# Substitutions in a nanobody against a gamma-butyrobetaine hydroxylase-like domain

The target was the gamma-butyrobetaine hydroxylase-like N-terminal domain-containing protein from Betaproteobacteria.

Target sequence: MSAAPGRSQASSHRSPQGEGTPVSADAVHPVDIVHHQASGQLDIGWSDGLQASMSSRDLRCACRCAACVKLRRDGLGPTPPATTRMTELHPVGEFGLQLCFDDGHDRGIYPWPYLRELSSTLASEA

Starting nanobody, numbered sequentially along the chain: QVQLVESGGGLVQPGGSLRLSCAASGSTGRIDSRGWYRQAPGKQRELVAHITRDGNTEYADSVKGRFTISRDNAKNTVYLQMNSLKPEDTAVYYCNEQIYLRTGGRRIPIPLAHSWGQGTQVTVSS

All structures were computed rather than measured, as was every verdict on whether a change strengthened, weakened or preserved binding.

## 1. Y100D + L101I

Both substitutions lay in the nanobody's CDR3, where Tyr100 only grazed target Ile33 and Leu101 rested against target Ile33 and Leu89. The pair was predicted to be harmless but no help, so the starting sequence remained the template.

In a shifted pose, Ile101 kept both partners and reached target Leu97, while binder Trp116 gained a hydrogen bond to target Glu94. Binder Arg30, however, lost its salt bridge to target Asp32. Gains and losses may have cancelled.

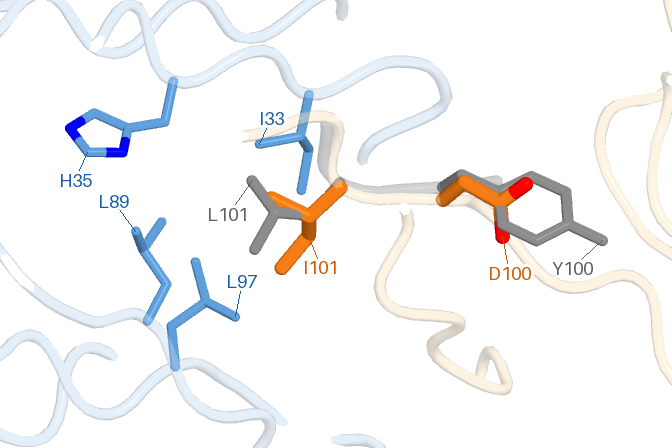
L101I and Y100D near target Ile33, His35, Leu89 and Leu97, with old side chains gray, new ones orange and target residues blue. The close-ups each come from a single predicted structure, whose polar contacts are dashed; the description keeps to bonds found in a majority of the models.

## 2. I99A + A113P

In CDR3, Ile99 lay against target Val31, and Ala113 brushed target Glu94. By the model, this design was about as likely to bind as the template, which was kept.

The pose moved, with Ala99 still reaching Val31 and Pro113 settling against Glu94. The bulk of isoleucine was apparently dispensable at position 99.

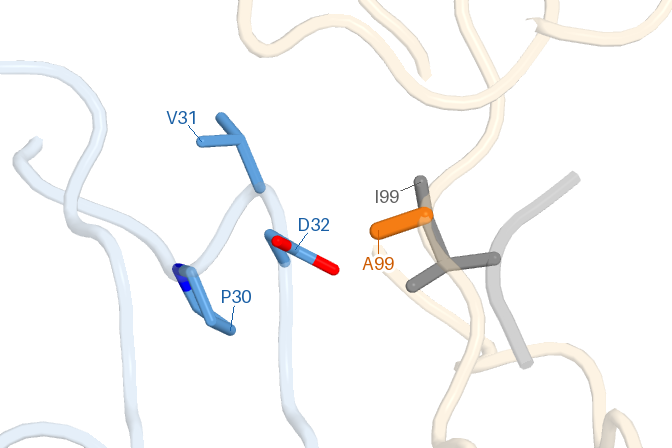
I99A beside target Pro30, Val31 and Asp32.

## 3. I110T + H114V

Ile110 of CDR3 sat on a hydrophobic patch formed by target Ile33, Pro91 and Trp112, while binder His114 leaned on target His29. The substitutions were expected to hurt and were dropped.

The nanobody could not be placed reliably, leaving no new contacts to inspect. A smaller, polar threonine would plausibly cover that patch poorly, although losing the histidine may also have mattered.

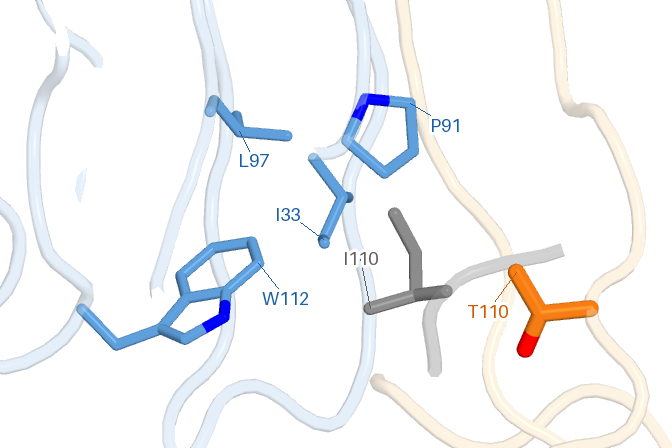
I110T overlaid on the template's pose, with target Ile33, Pro91, Leu97 and Trp112.

## 4. S33G + I99A

Ser33 in CDR1 had no stable contact with the target, and Ile99 touched target Val31. This design was predicted to bind more tightly and became the template.

Ala99 kept the Val31 contact as the pose shifted. Binder Leu112 moved from target Pro30 to Glu94, and binder Ile110 left target Pro91. Gly33 made no lasting contact, so the interface offered no clear explanation. Since I99A had appeared in a neutral pair, glycine may have helped by letting the backbone adjust, but it was never tested alone.

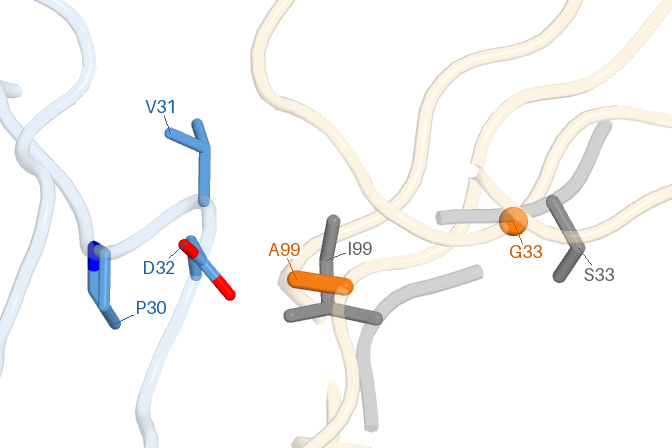
I99A and S33G, with target Pro30, Val31 and Asp32.

## 5. L101I + R102Q

Leu101 still contacted target Ile33 and Leu89. Its neighbor Arg102 formed a salt bridge with target Asp32, lay across Val34 and made backbone hydrogen bonds to Ile33 and His35 on the same strand. The change was computed to be unfavorable and was not kept.

The pose shifted, and Ile101 added target Pro91. Gln102 preserved the backbone bonds and the Val34 contact but, being neutral, lost the salt bridge. With L101I tolerated in design 1, the missing charge was the likelier cause.

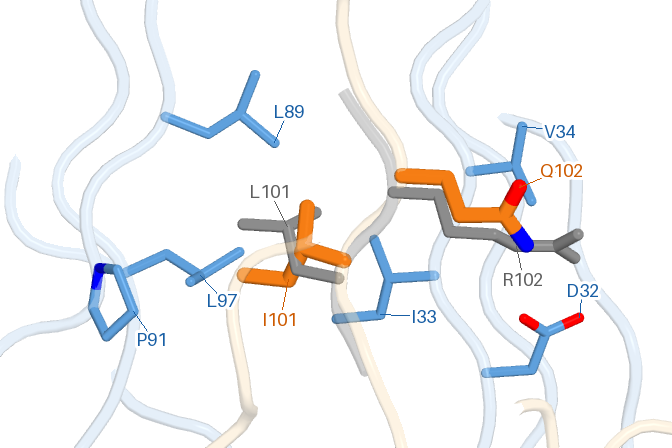
R102Q and L101I among target Asp32, Ile33, Val34, Leu89, Pro91 and Leu97.

## 6. R30I + Q98L

Arg30 in CDR1 made a salt bridge to target Asp32 and a hydrogen bond to target Gln51, whereas Gln98 in CDR3 had no steady partner on the target. The model made this design more likely to bind, and both substitutions were carried forward.

Neither new residue held a target contact. In the altered pose, however, binder Tyr100 gained a backbone hydrogen bond to target Val31, and Leu101 reached target Pro91. Better pairing of CDR3 with the target strand may have outweighed both the lost contacts and a close approach between the like charges of binder Asp32 and target Asp32.

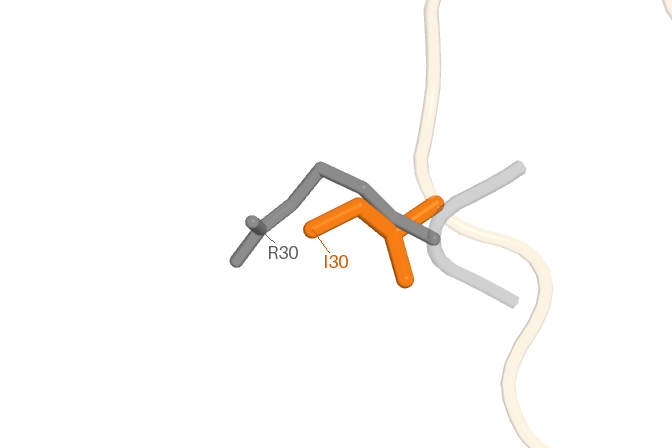
R30I, with the previous binder superimposed on the new pose and no target residue near enough to draw.

## 7. T28S + I110F

Thr28 in CDR1 did not engage the target, and Ile110 now lay on target Pro91 and Trp112. Weaker binding was predicted, so the template stood.

Phe110 kept those partners and added target Pro30 and Ile33, while binder Arg102 regained its salt bridge to target Asp32. These additions did not explain the result. Perhaps the rigid ring fitted the patch less comfortably than isoleucine.

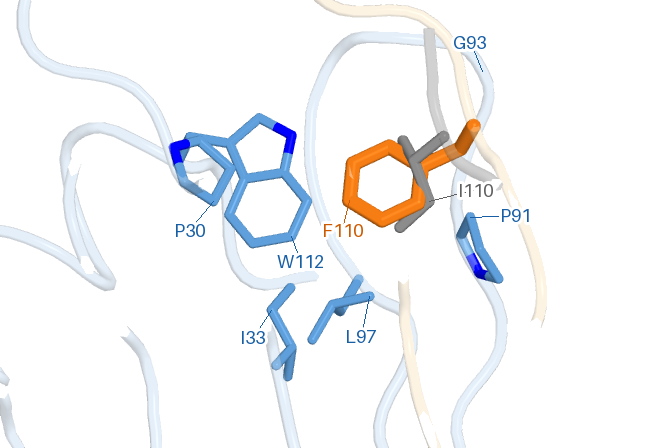
I110F against target Pro30, Ile33, Pro91 and Trp112.

## 8. T28N + L101Y

Thr28, without a stable target contact, was changed together with Leu101, which nestled among target Ile33, Leu89 and Pro91. The pair was predicted to be very harmful and was discarded.

Tyr101 exchanged Pro91 for target His35 in a shifted pose. Binder Thr103 lost its hydrogen bond and packing with His35, bonding to target Gln37 instead. The tyrosine was probably too large for the leucine's site and disturbed the neighboring contacts.

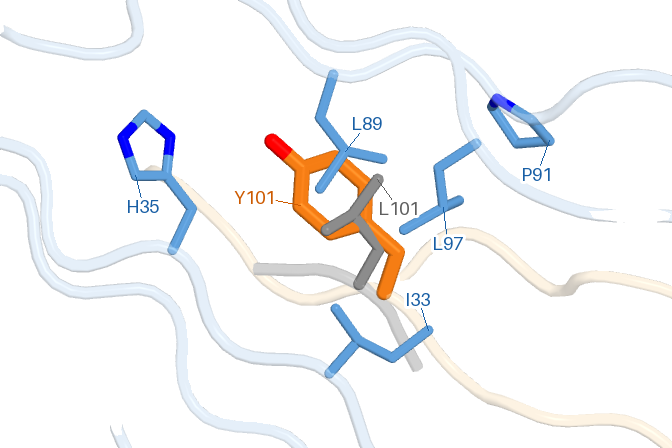
L101Y with target Ile33, His35, Leu89, Pro91 and Leu97.

## 9. G29M + L101R

Gly29 in CDR1 had no regular target partner, while Leu101 occupied its site between target Ile33, Leu89 and Pro91. By the model, the design was far less likely to bind, and the template was retained.

No dependable pose emerged. Burying a charged arginine among nonpolar side chains was the obvious suspect, though replacing glycine could also have strained CDR1.

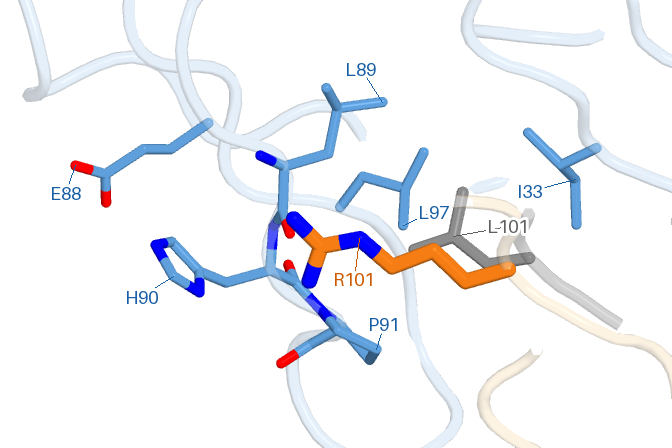
L101R placed on the template's pose, near target Ile33, Leu89, Pro91 and Leu97.

## 10. S27T + L112N

Ser27 in CDR1 made no persistent contact, and Leu112 in CDR3 touched His29 and Pro30 in a target loop. The substitutions were expected neither to help nor to hurt and were not adopted.

Asn112 gave up Pro30 but stayed against His29 and formed a hydrogen bond with it. The polar interaction seemed to compensate for the lost hydrophobic one.

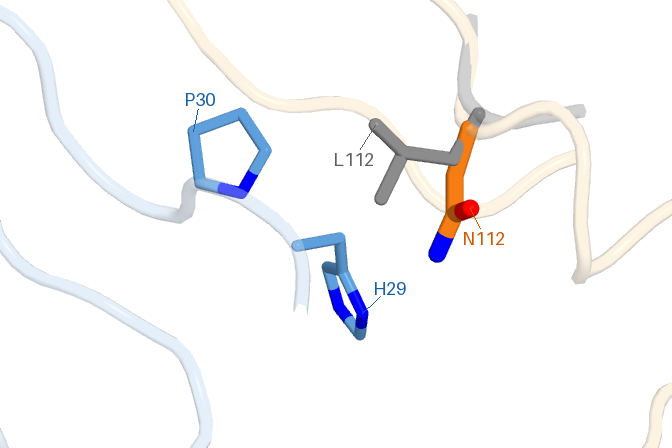
L112N next to target His29 and Pro30.

## 11. S27L + I110F

Here Ser27, which lacked a steady contact, was replaced along with Ile110, the partner of target Pro91 and Trp112. The combination was computed to be strongly unfavorable and was set aside.

Phe110 again added target Pro30 and Ile33, but this time the pose moved and binder Tyr100 lost its backbone hydrogen bonds to target Val31 and Ile33. The ring may have pried CDR3 from the strand. The larger penalty than in design 7 suggested that the accompanying CDR1 substitution mattered too.

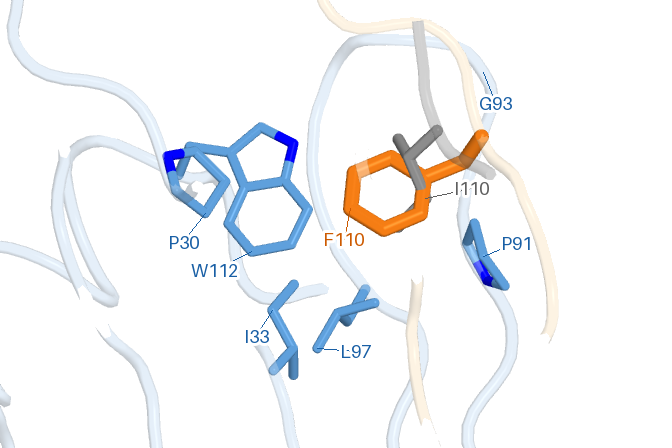
I110F surrounded by target Pro30, Ile33, Pro91, Gly93, Leu97 and Trp112.

## 12. L101T + A113F

Leu101 contacted target Ile33, Leu89 and Pro91, and Ala113 rested on target Glu94. This design was predicted to bind much more weakly, leaving the template unchanged.

Its placement on the target was too uncertain to interpret. Threonine was probably too short and polar to replace the leucine, and a phenyl ring beside Glu94 may have added crowding.

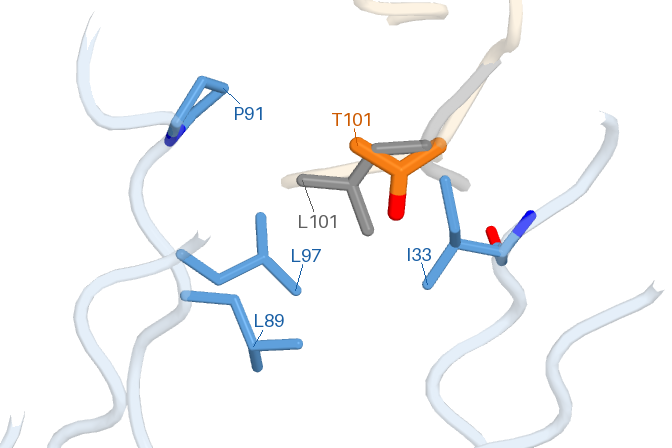
L101T superimposed on the template's pose, with target Ile33, Leu89, Pro91 and Leu97.

## 13. I31Y + L112N

Ile31 in CDR1 had no lasting target contact in this template, while Leu112 lay against target His29 and Pro30. The pair was predicted to be helpful, and the design became the template.

Tyr31 reached target Val31, Asn112 stayed on His29, and binder His114 met target Ala27. The Asp32 residues of binder and target were no longer close, although binder Tyr100 lost its backbone bond to Val31. Because L112N had been part of a neutral pair, the tyrosine's added packing was the likelier contributor, perhaps aided by reduced charge repulsion.

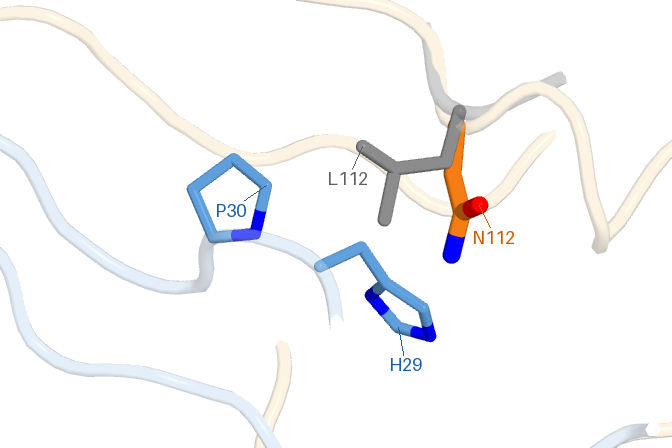
L112N alongside target His29 and Pro30.

## 14. L101M + T103S

Leu101 filled the site at target Ile33, Leu89 and Pro91, and Thr103 both lay against target His35 and hydrogen-bonded to it. These substitutions were expected to hurt badly and were rejected.

No trustworthy pose was obtained. Methionine is hydrophobic but lacks leucine's branched shape, and serine keeps threonine's hydroxyl without its methyl group. Either change, or both, could have loosened this closely fitted stretch.

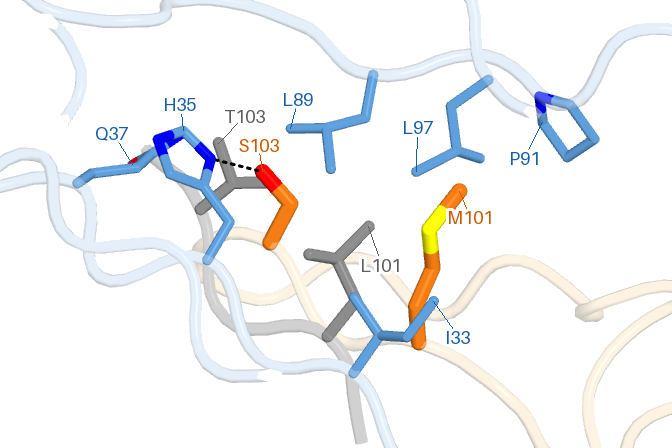
L101M and T103S with target Ile33, His35, Gln37, Leu89 and Pro91.

## 15. L98I + A113P

Leu98 made no consistent contact with the target, and Ala113 touched target Glu94. Predicted binding was essentially unchanged, so the template stayed.

Pro113 contacted target His29 and Phe95 as well as Glu94, and binder His114 gained a hydrogen bond to the backbone of target Asp26. As in design 2, the loop seemed to accommodate proline, but the extra contacts brought no evident benefit.

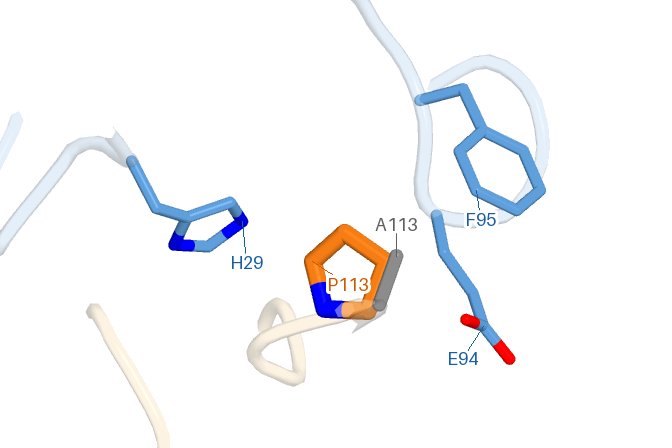
A113P near target His29, Glu94 and Phe95.

## 16. I110L + A113N

Ile110 sat on target Pro91 and Trp112, with Ala113 against target Glu94. The model rated the design less likely to bind, and it was not retained.

Both new side chains kept the same partners, but Trp116 in the nanobody framework lost its hydrogen bond and packing with Glu94. Asn113 may have disturbed that interaction, or leucine's different branching may have suited the hydrophobic patch less well.

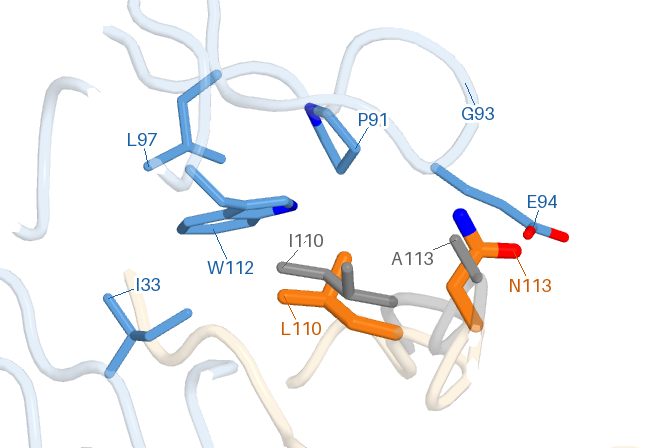
I110L and A113N beside target Ile33, Pro91, Glu94 and Trp112.

## 17. A99I + P111G

Ala99 contacted target Val31, and Pro111, further along CDR3, lay on target Glu94. The pair was computed to be unfavorable, and the template was kept.

The restored Ile99 added target Pro30, whereas Gly111 held no stable contact. As the pose shifted, binder Leu101 and Ile108 left target Pro91, and Asn112 left target His29. Exchanging rigid proline for flexible glycine probably slackened the loop, though the added bulk at position 99 may have contributed.

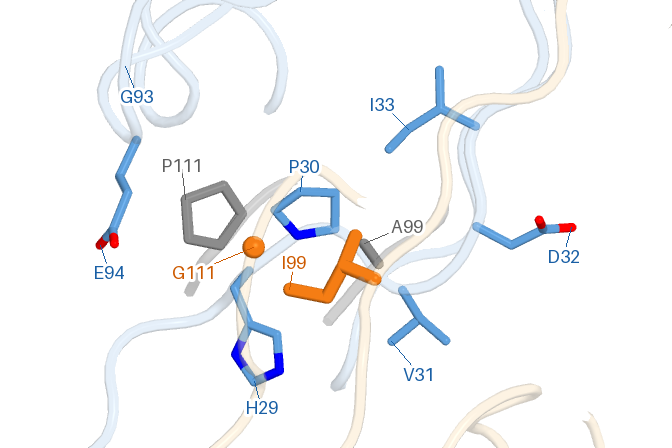
A99I and P111G with target His29, Pro30, Val31, Gly93 and Glu94.

## The final design and what the predictions favor

Design 13 was the best overall, carrying R30I + I31Y + S33G + Q98L + I99A + L112N. By the model, it was far more likely to bind than the starting nanobody, and its interface was predicted with confidence.

Final sequence: QVQLVESGGGLVQPGGSLRLSCAASGSTGIYDGRGWYRQAPGKQRELVAHITRDGNTEYADSVKGRFTISRDNAKNTVYLQMNSLKPEDTAVYYCNELAYLRTGGRRIPIPNAHSWGQGTQVTVSS

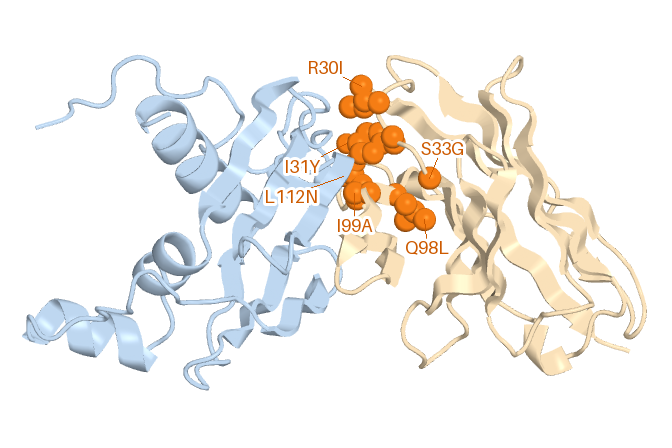
The whole final complex, with the target pale blue, the binder pale orange and side chains that differ from the start as orange spheres.

The predictions favored a CDR3 paired with the target's strand, through backbone hydrogen bonds from binder Tyr100 to target Ile33 and from binder Arg102 to target Ile33 and His35. A positive side chain at position 102 suited target Asp32, and Thr103 suited His35.

Alongside the strand, the model preferred branched aliphatic residues of a particular shape: binder Leu101 on target Ile33, Leu89 and Pro91, and binder Ile110 on target Pro91 and Trp112. Isoleucine was the only replacement at 101 to appear in a neutral design. Binder Ile108 also covered Pro91, while Pro111, Ala113 and Trp116 gathered around target Glu94.

The predicted gains came around this core, in pairs whose members were never tested singly. They left binder Ile30, Tyr31 and a small Ala99 against target Val31, Asn112 against target His29, and Gly33 and Leu98 without direct contacts.

With the same caution about pairs, the predictions argued against aromatic, charged, polar or unbranched residues at 101, against phenylalanine, threonine or even leucine at 110, and against removing the charge at 102 or the proline at 111. They favored preserving the fit of this core over simply adding contacts.